Engineer: The target is a bacterial thioredoxin domain-containing protein, possibly one domain of it: MFEGFKEVTDKDFYKAVMMNPKPSVVVFTDPNNPANEQIKPILEKYQKLYGDKIDFFYMDVTKNTSFEDFGIFNFPAILYFRDTMELDRHDFIPTEEMVEQAIKRLLRMV

The starting nanobody, numbered sequentially along its chain, is: QVQLQESGGGLVQAGGSLRLSCAASGNPRYTKNLGWYRQAPGKEREFVAAIFGGGITLYADSVKGRFTISRDNAKNTVYLQMNSLKPEDTAVYYCASIAGRYWGQGTQVTVSS

The two are predicted to dock like this:
Amino acid sequence: MFEGFKEVTDKDFYKAVMMNPKPSVVVFTDPNNPANEQIKPILEKYQKLYGDKIDFFYMDVTKNTSFEDFGIFNFPAILYFRDTMELDRHDFIPTEEMVEQAIKRLLRMV
Amino acid sequence: QVQLQESGGGLVQAGGSLRLSCAASGNPRYTKNLGWYRQAPGKEREFVAAIFGGGITLYADSVKGRFTISRDNAKNTVYLQMNSLKPEDTAVYYCASIAGRYWGQGTQVTVSS
């Protein structure tokens, strides 16, 4: 999957992500989606850089349904959470610059 | 587009109760996950409670046991029942759409000692 990421499921997503005192990045995807390879190096780079300040998660959309309440219809999708609120999303393959800007916003650096 | 309208705020004595309402309209994609946040003078806005499309509810530790969030799906309205109110609950209370970052205009709650 994604190196350094923790899996979340319907059972623990709300507590782990929504109630997390740290900001979170969550990838919603089918683990077998070949498009995952396009975002993996970018997201793993930022997990290494900011993994002490941001928790990184993935959710298998073939086994869970809670993502539906966030209106996500394209996968892989990357959502950015702080303070029980979605701040940004990429429900398309983003550039590294787009991911960097969302991370900076999540950390209040922009 | 989502519209959120809060109501029910006011002045209340410590130990008292209030019930806030948030009427939601617009794109149903963004009205399934609704929450309450509050901002006291000189403080950052903080999370109070949320209700999600599957019926799951979350509460900040500071209000757990005193506040209850609920939903009337027929009216597309979310409620915050606030019991055992304390002066430190004084704030402007905002309804928010969690998935889309839509905010209401806020309703003032003032708890006098």

Analyst: Every structure and outcome here is a computed prediction, not a measurement.

Engineer: Does the R29Y variant outperform the starting nanobody?

Analyst: No, they are predicted to bind alike. In CDR1, R29 lies against target G71 and F73. Tyrosine keeps both contacts and adds hydrogen bonds to the G71 backbone and target R89. However, binder E44 loses its salt bridge to target R108, so gains and losses may cancel. The start remains the incumbent.

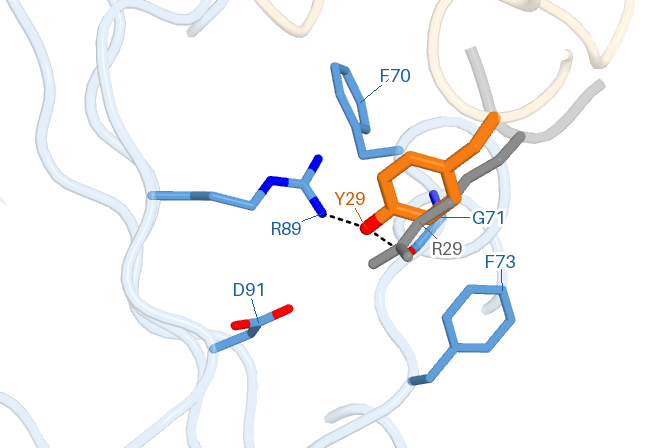
R29Y near target G71, F73 and R89, with the old side chain gray, the new one orange and target residues blue. Each close-up shows one of several predicted models, with close polar atoms joined by dashes; a bond that most other predictions lack is treated as absent in the text.

Engineer: Does binding rise after G53R with R101Q?

Analyst: Yes, predicted binding rises, making this the incumbent. In CDR2, R53 rests against target D69, replacing glycine's backbone hydrogen bond. In CDR3, R101 sits close to the like-charged target R105, whereas glutamine hydrogen-bonds to it and still touches target M85 and L87. Both relieving that repulsion and placing a positive charge near D69 could help, but their effects cannot be separated.

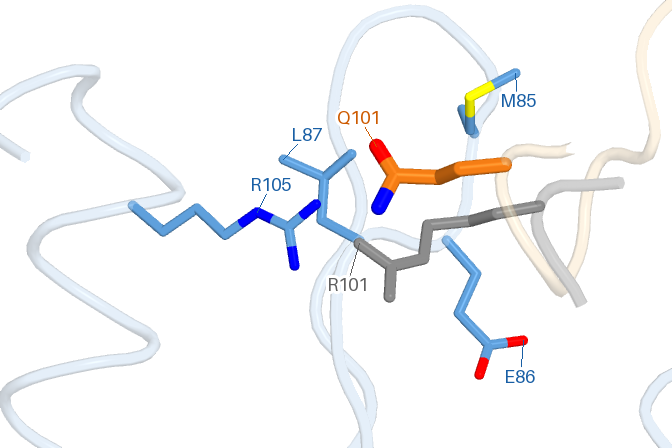
R101Q beside target M85, E86, L87 and R105.

Engineer: Which way does affinity move with L58Y and S97D?

Analyst: Predicted affinity stays put, so neither is kept. CDR2's L58 covers a hydrophobic patch formed by target Y14, M18 and M19. Tyrosine gives up Y14 but hydrogen-bonds to the M19 backbone. Position 97 in CDR3 only grazes target M85 as either residue. The binder shifts, apparently exchanging contacts without net benefit.

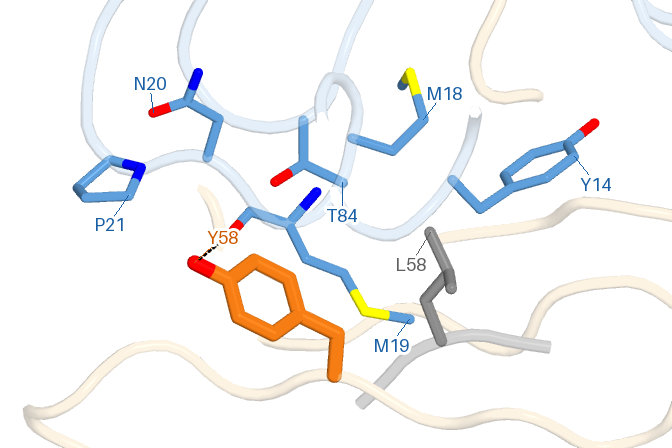
L58Y beside target Y14, M18 and M19.

Engineer: What do R53K and I98F do to binding?

Analyst: They weaken it in the model. Lysine trades arginine's contact with target D69 for a salt bridge to target E68. In CDR3, I98 makes a backbone-to-backbone hydrogen bond with target E86, on a strand. Phenylalanine loses that bond and lies against target M18 and F70. The lost pairing may matter, though either mutation could be responsible.

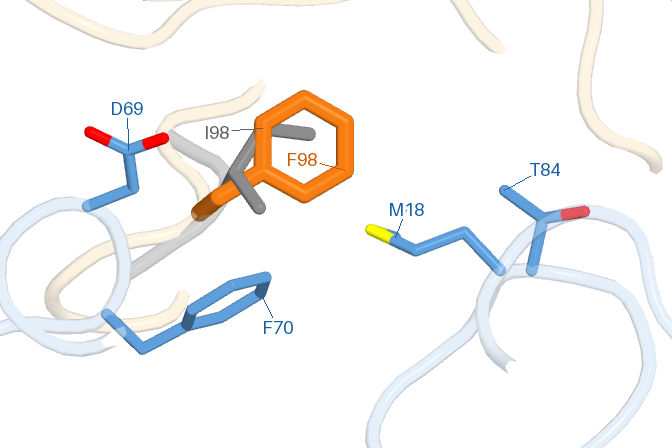
I98F near target M18 and F70, with the old binder laid onto the new pose.

Engineer: Does N33K with F52M outperform the incumbent?

Analyst: No, it is predicted to underperform by a wide margin. CDR1's N33 hydrogen-bonds to the backbone of target D69. Lysine instead touches target F70 and brings its charge near target R89. In CDR2, methionine keeps F52's contact with F70 but loses target Y14 and M18. Repulsion and reduced hydrophobic coverage are both plausible costs.

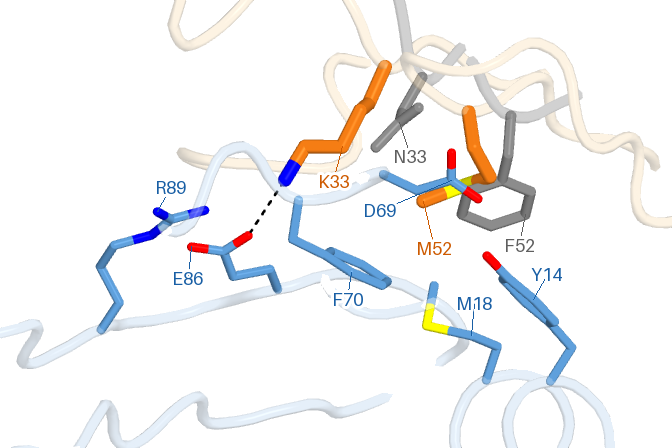
F52M and N33K among target Y14, M18, D69, F70 and R89.

Engineer: Does binding rise after I98F alone?

Analyst: No, computed binding falls sharply, so this mutation is harmful without R53K. Here the backbone bond to target E86 survives, and the ring settles against target T84 and M85. The contacts do not explain such a drop; perhaps the ring is too bulky beside the strand.

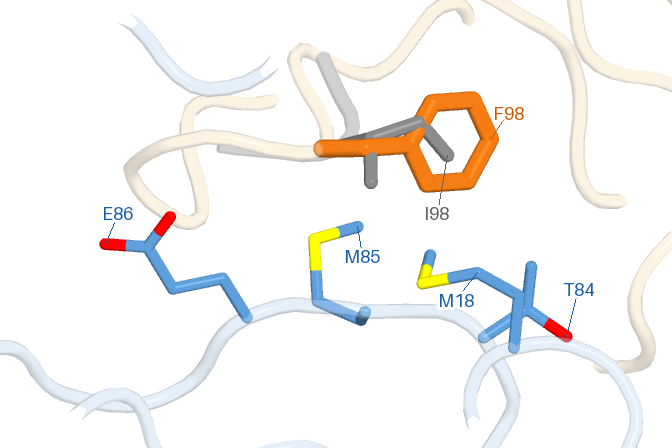
I98F beside target T84, M85 and E86.

Engineer: Where does I56Y take the affinity?

Analyst: Upward, by prediction, and it joins the incumbent. This CDR2 position touches target Y14 before and after, and an aromatic ring may offer it a broader surface. Binder F52 also gains contact with target D69, while framework Y37 exchanges its bonds to the target backbone for one to target T84's side chain.

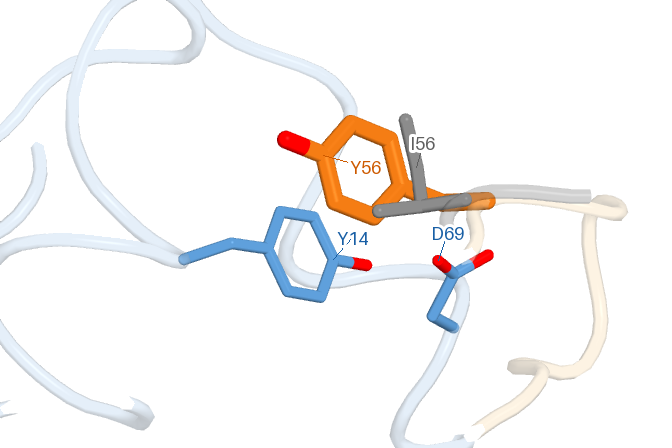
I56Y with target Y14 and D69.

Engineer: What does N33A do to binding?

Analyst: Nothing notable is predicted, and the incumbent stands. Alanine loses the hydrogen bond to target D69's backbone and scarcely reaches that residue. Meanwhile, binder R29 switches its salt bridge from target E86 to D91 and engages target G71 and F73. The asparagine's bond seems dispensable, perhaps because this rearrangement compensates.

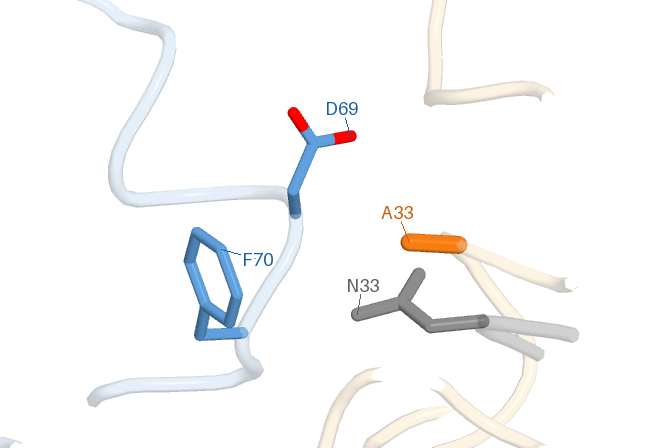
N33A beside target D69 and F70.

Engineer: Does F52Q with G54R beat the incumbent?

Analyst: No, its predicted binding is far worse. In the incumbent, F52 touches target Y14, M18, D69 and F70, while the G54 backbone bonds to D69. The variant cannot be placed reliably, so its contacts are unknown. Glutamine may remove a hydrophobic anchor, or arginine may strain a loop suited to glycine.

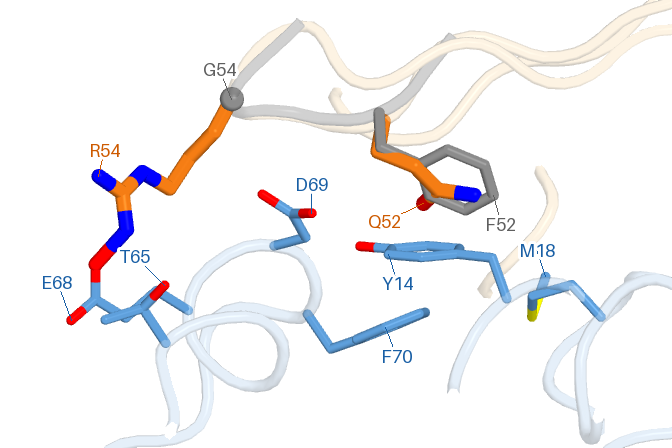
F52Q and G54R with target Y14, M18, D69 and F70.

Engineer: Does binding rise after I98T?

Analyst: No, it stays flat in the model, so isoleucine remains. Threonine preserves the backbone bond to target E86. Both residues are compact and beta-branched, which suits strand pairing and may explain why threonine is tolerated where phenylalanine is not.

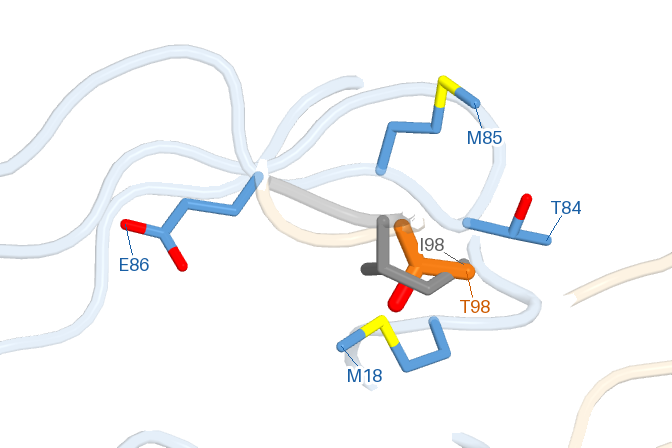
I98T beside target T84, M85 and E86.

Engineer: Which direction does affinity move with S97I and Q101I?

Analyst: Steeply downward, according to the prediction. Position 97 loses its faint contact with target M85. Q101 has no persistent partner in this incumbent, whereas isoleucine reaches target F70. The binder shifts, and its R29 loses target E86 and R89. The added hydrophobic residues may pull CDR3 into a less favorable arrangement.

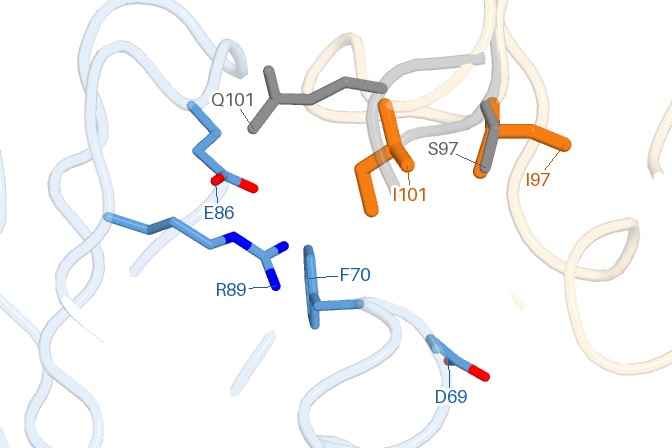
Q101I and S97I near target F70 and E86, with the old binder laid onto the new pose.

Engineer: What do N33Y and Q101Y do to binding?

Analyst: They greatly weaken predicted binding. Y33 lies against target D69 and F70 but lacks asparagine's hydrogen bond, and Y101 only brushes target E86. Binder G54 also loses its backbone bond to D69. Since alanine is tolerated at 33, crowding seems likelier than the missing asparagine bond, although Y101 may contribute.

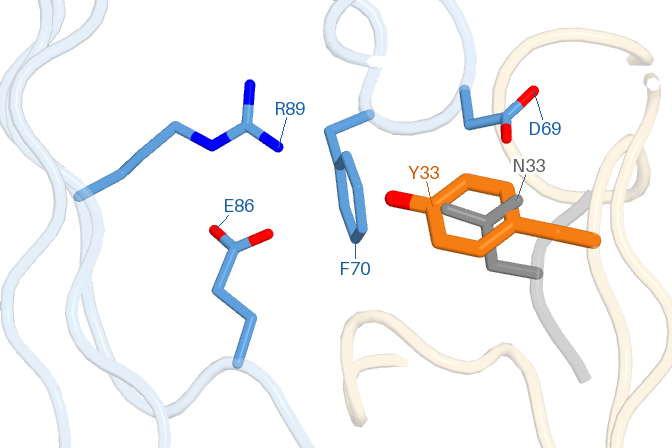
N33Y beside target D69 and F70.

Engineer: Does Y56G with I98N outperform the incumbent?

Analyst: No, it is expected to bind far more weakly. Glycine gives up target Y14, and asparagine abandons the backbone pairing with target E86 to touch target D69 and F70. The binder shifts, and its Y30 meets target G71 and F73. Those new contacts apparently cannot replace the old, though neither mutation is isolated.

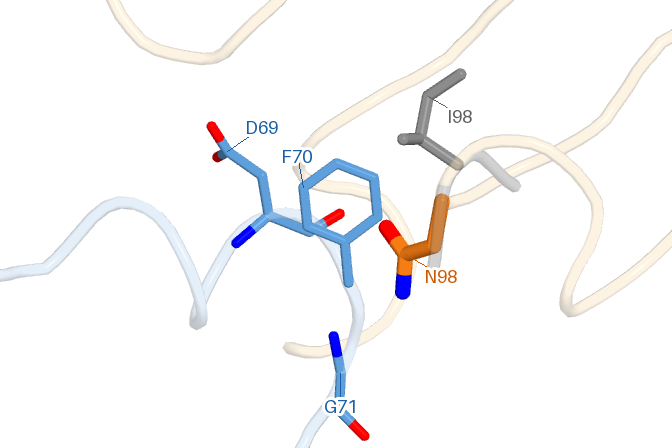
I98N near target D69, F70 and G71, with the old binder laid onto the new pose.

Engineer: Does binding rise after N33A with L34M?

Analyst: Yes, computed binding rises, and both enter the incumbent. A33 nestles against target D69 without asparagine's hydrogen bond, and binder R29 again turns toward target G71, F73 and D91. Since N33A alone is neutral, the gain points to L34M, by itself or in combination. Neither residue at 34 steadily touches the target, so methionine may act indirectly, through packing beneath CDR1.

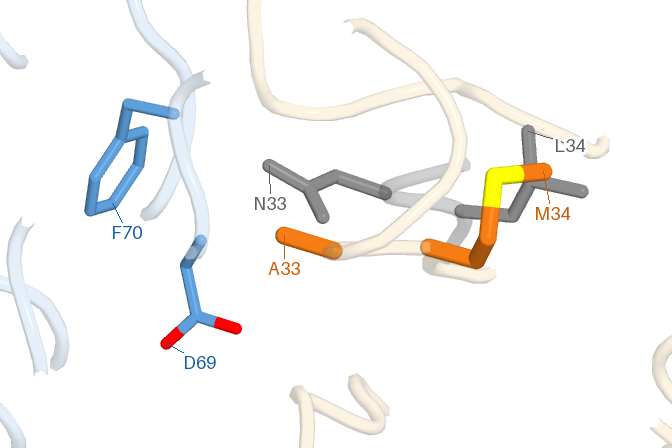
N33A and L34M near target D69 and F70.

Engineer: Which way does affinity move with Y56I?

Analyst: Nowhere, by prediction, so tyrosine stays. Isoleucine still contacts target Y14, although binder Y37 loses its bond to target T84's backbone. Tyrosine's earlier advantage does not reappear, so it may depend on the surrounding sequence.

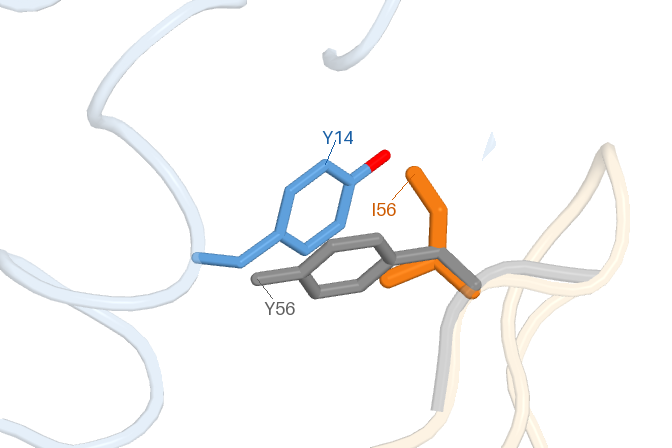
Y56I beside target Y14.

Engineer: What do Y56F and L58I do to binding?

Analyst: Modelled binding holds steady, and neither is adopted. Phenylalanine keeps target Y14, suggesting that the hydroxyl at 56 is unnecessary. I58 retains target M18 and M19 but loses Y14, and framework F47 loses M19. This patch seems to accept modest hydrophobic exchanges.

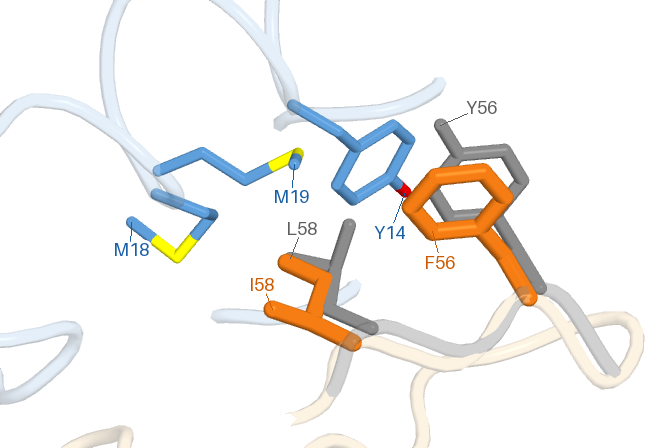
L58I and Y56F beside target Y14, M18 and M19.

Engineer: Which design is best overall?

Analyst: The one carrying N33A, L34M, G53R, I56Y and R101Q. It is predicted to bind far better than the start, with a confidently modelled interface: QVQLQESGGGLVQAGGSLRLSCAASGNPRYTKAMGWYRQAPGKEREFVAAIFRGGYTLYADSVKGRFTISRDNAKNTVYLQMNSLKPEDTAVYYCASIAGQYWGQGTQVTVSS

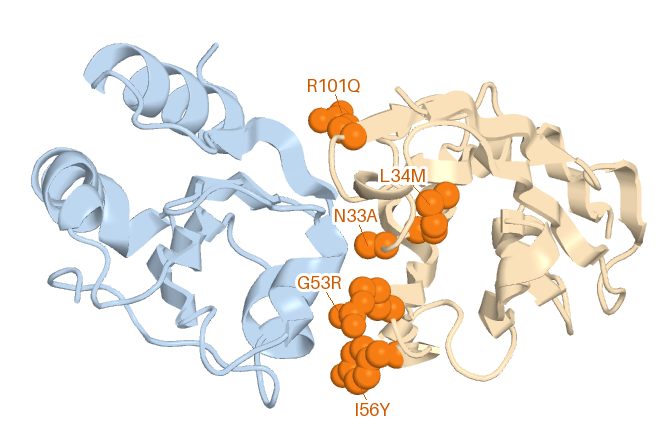
The whole final complex, with the target pale blue, the binder pale orange and side chains that differ from the start as orange spheres.

Engineer: What does this target want from a binder?

Analyst: The predictions favor hydrophobic coverage of target Y14, M18 and M19, supplied by binder F52, L58 and an aromatic or isoleucine at 56. Along the target strand, they favor a compact, beta-branched residue at binder 98, pairing its backbone with target E86, while framework Y37, F47 and W103 cover target T84 and M85.

Around the edges, binder R53 meets target E68 and D69, binder R29 pairs with target D91, and binder E44 with target R108. The favored design also has neutral glutamine at 101 and a small residue at 33 alongside methionine at 34.

The clearest thing to avoid is phenylalanine at 98. Judging only from paired mutations, the predictions also discourage lysine or tyrosine at 33, replacing F52 or G54, glycine at 56, and large hydrophobic residues at 97 or 101.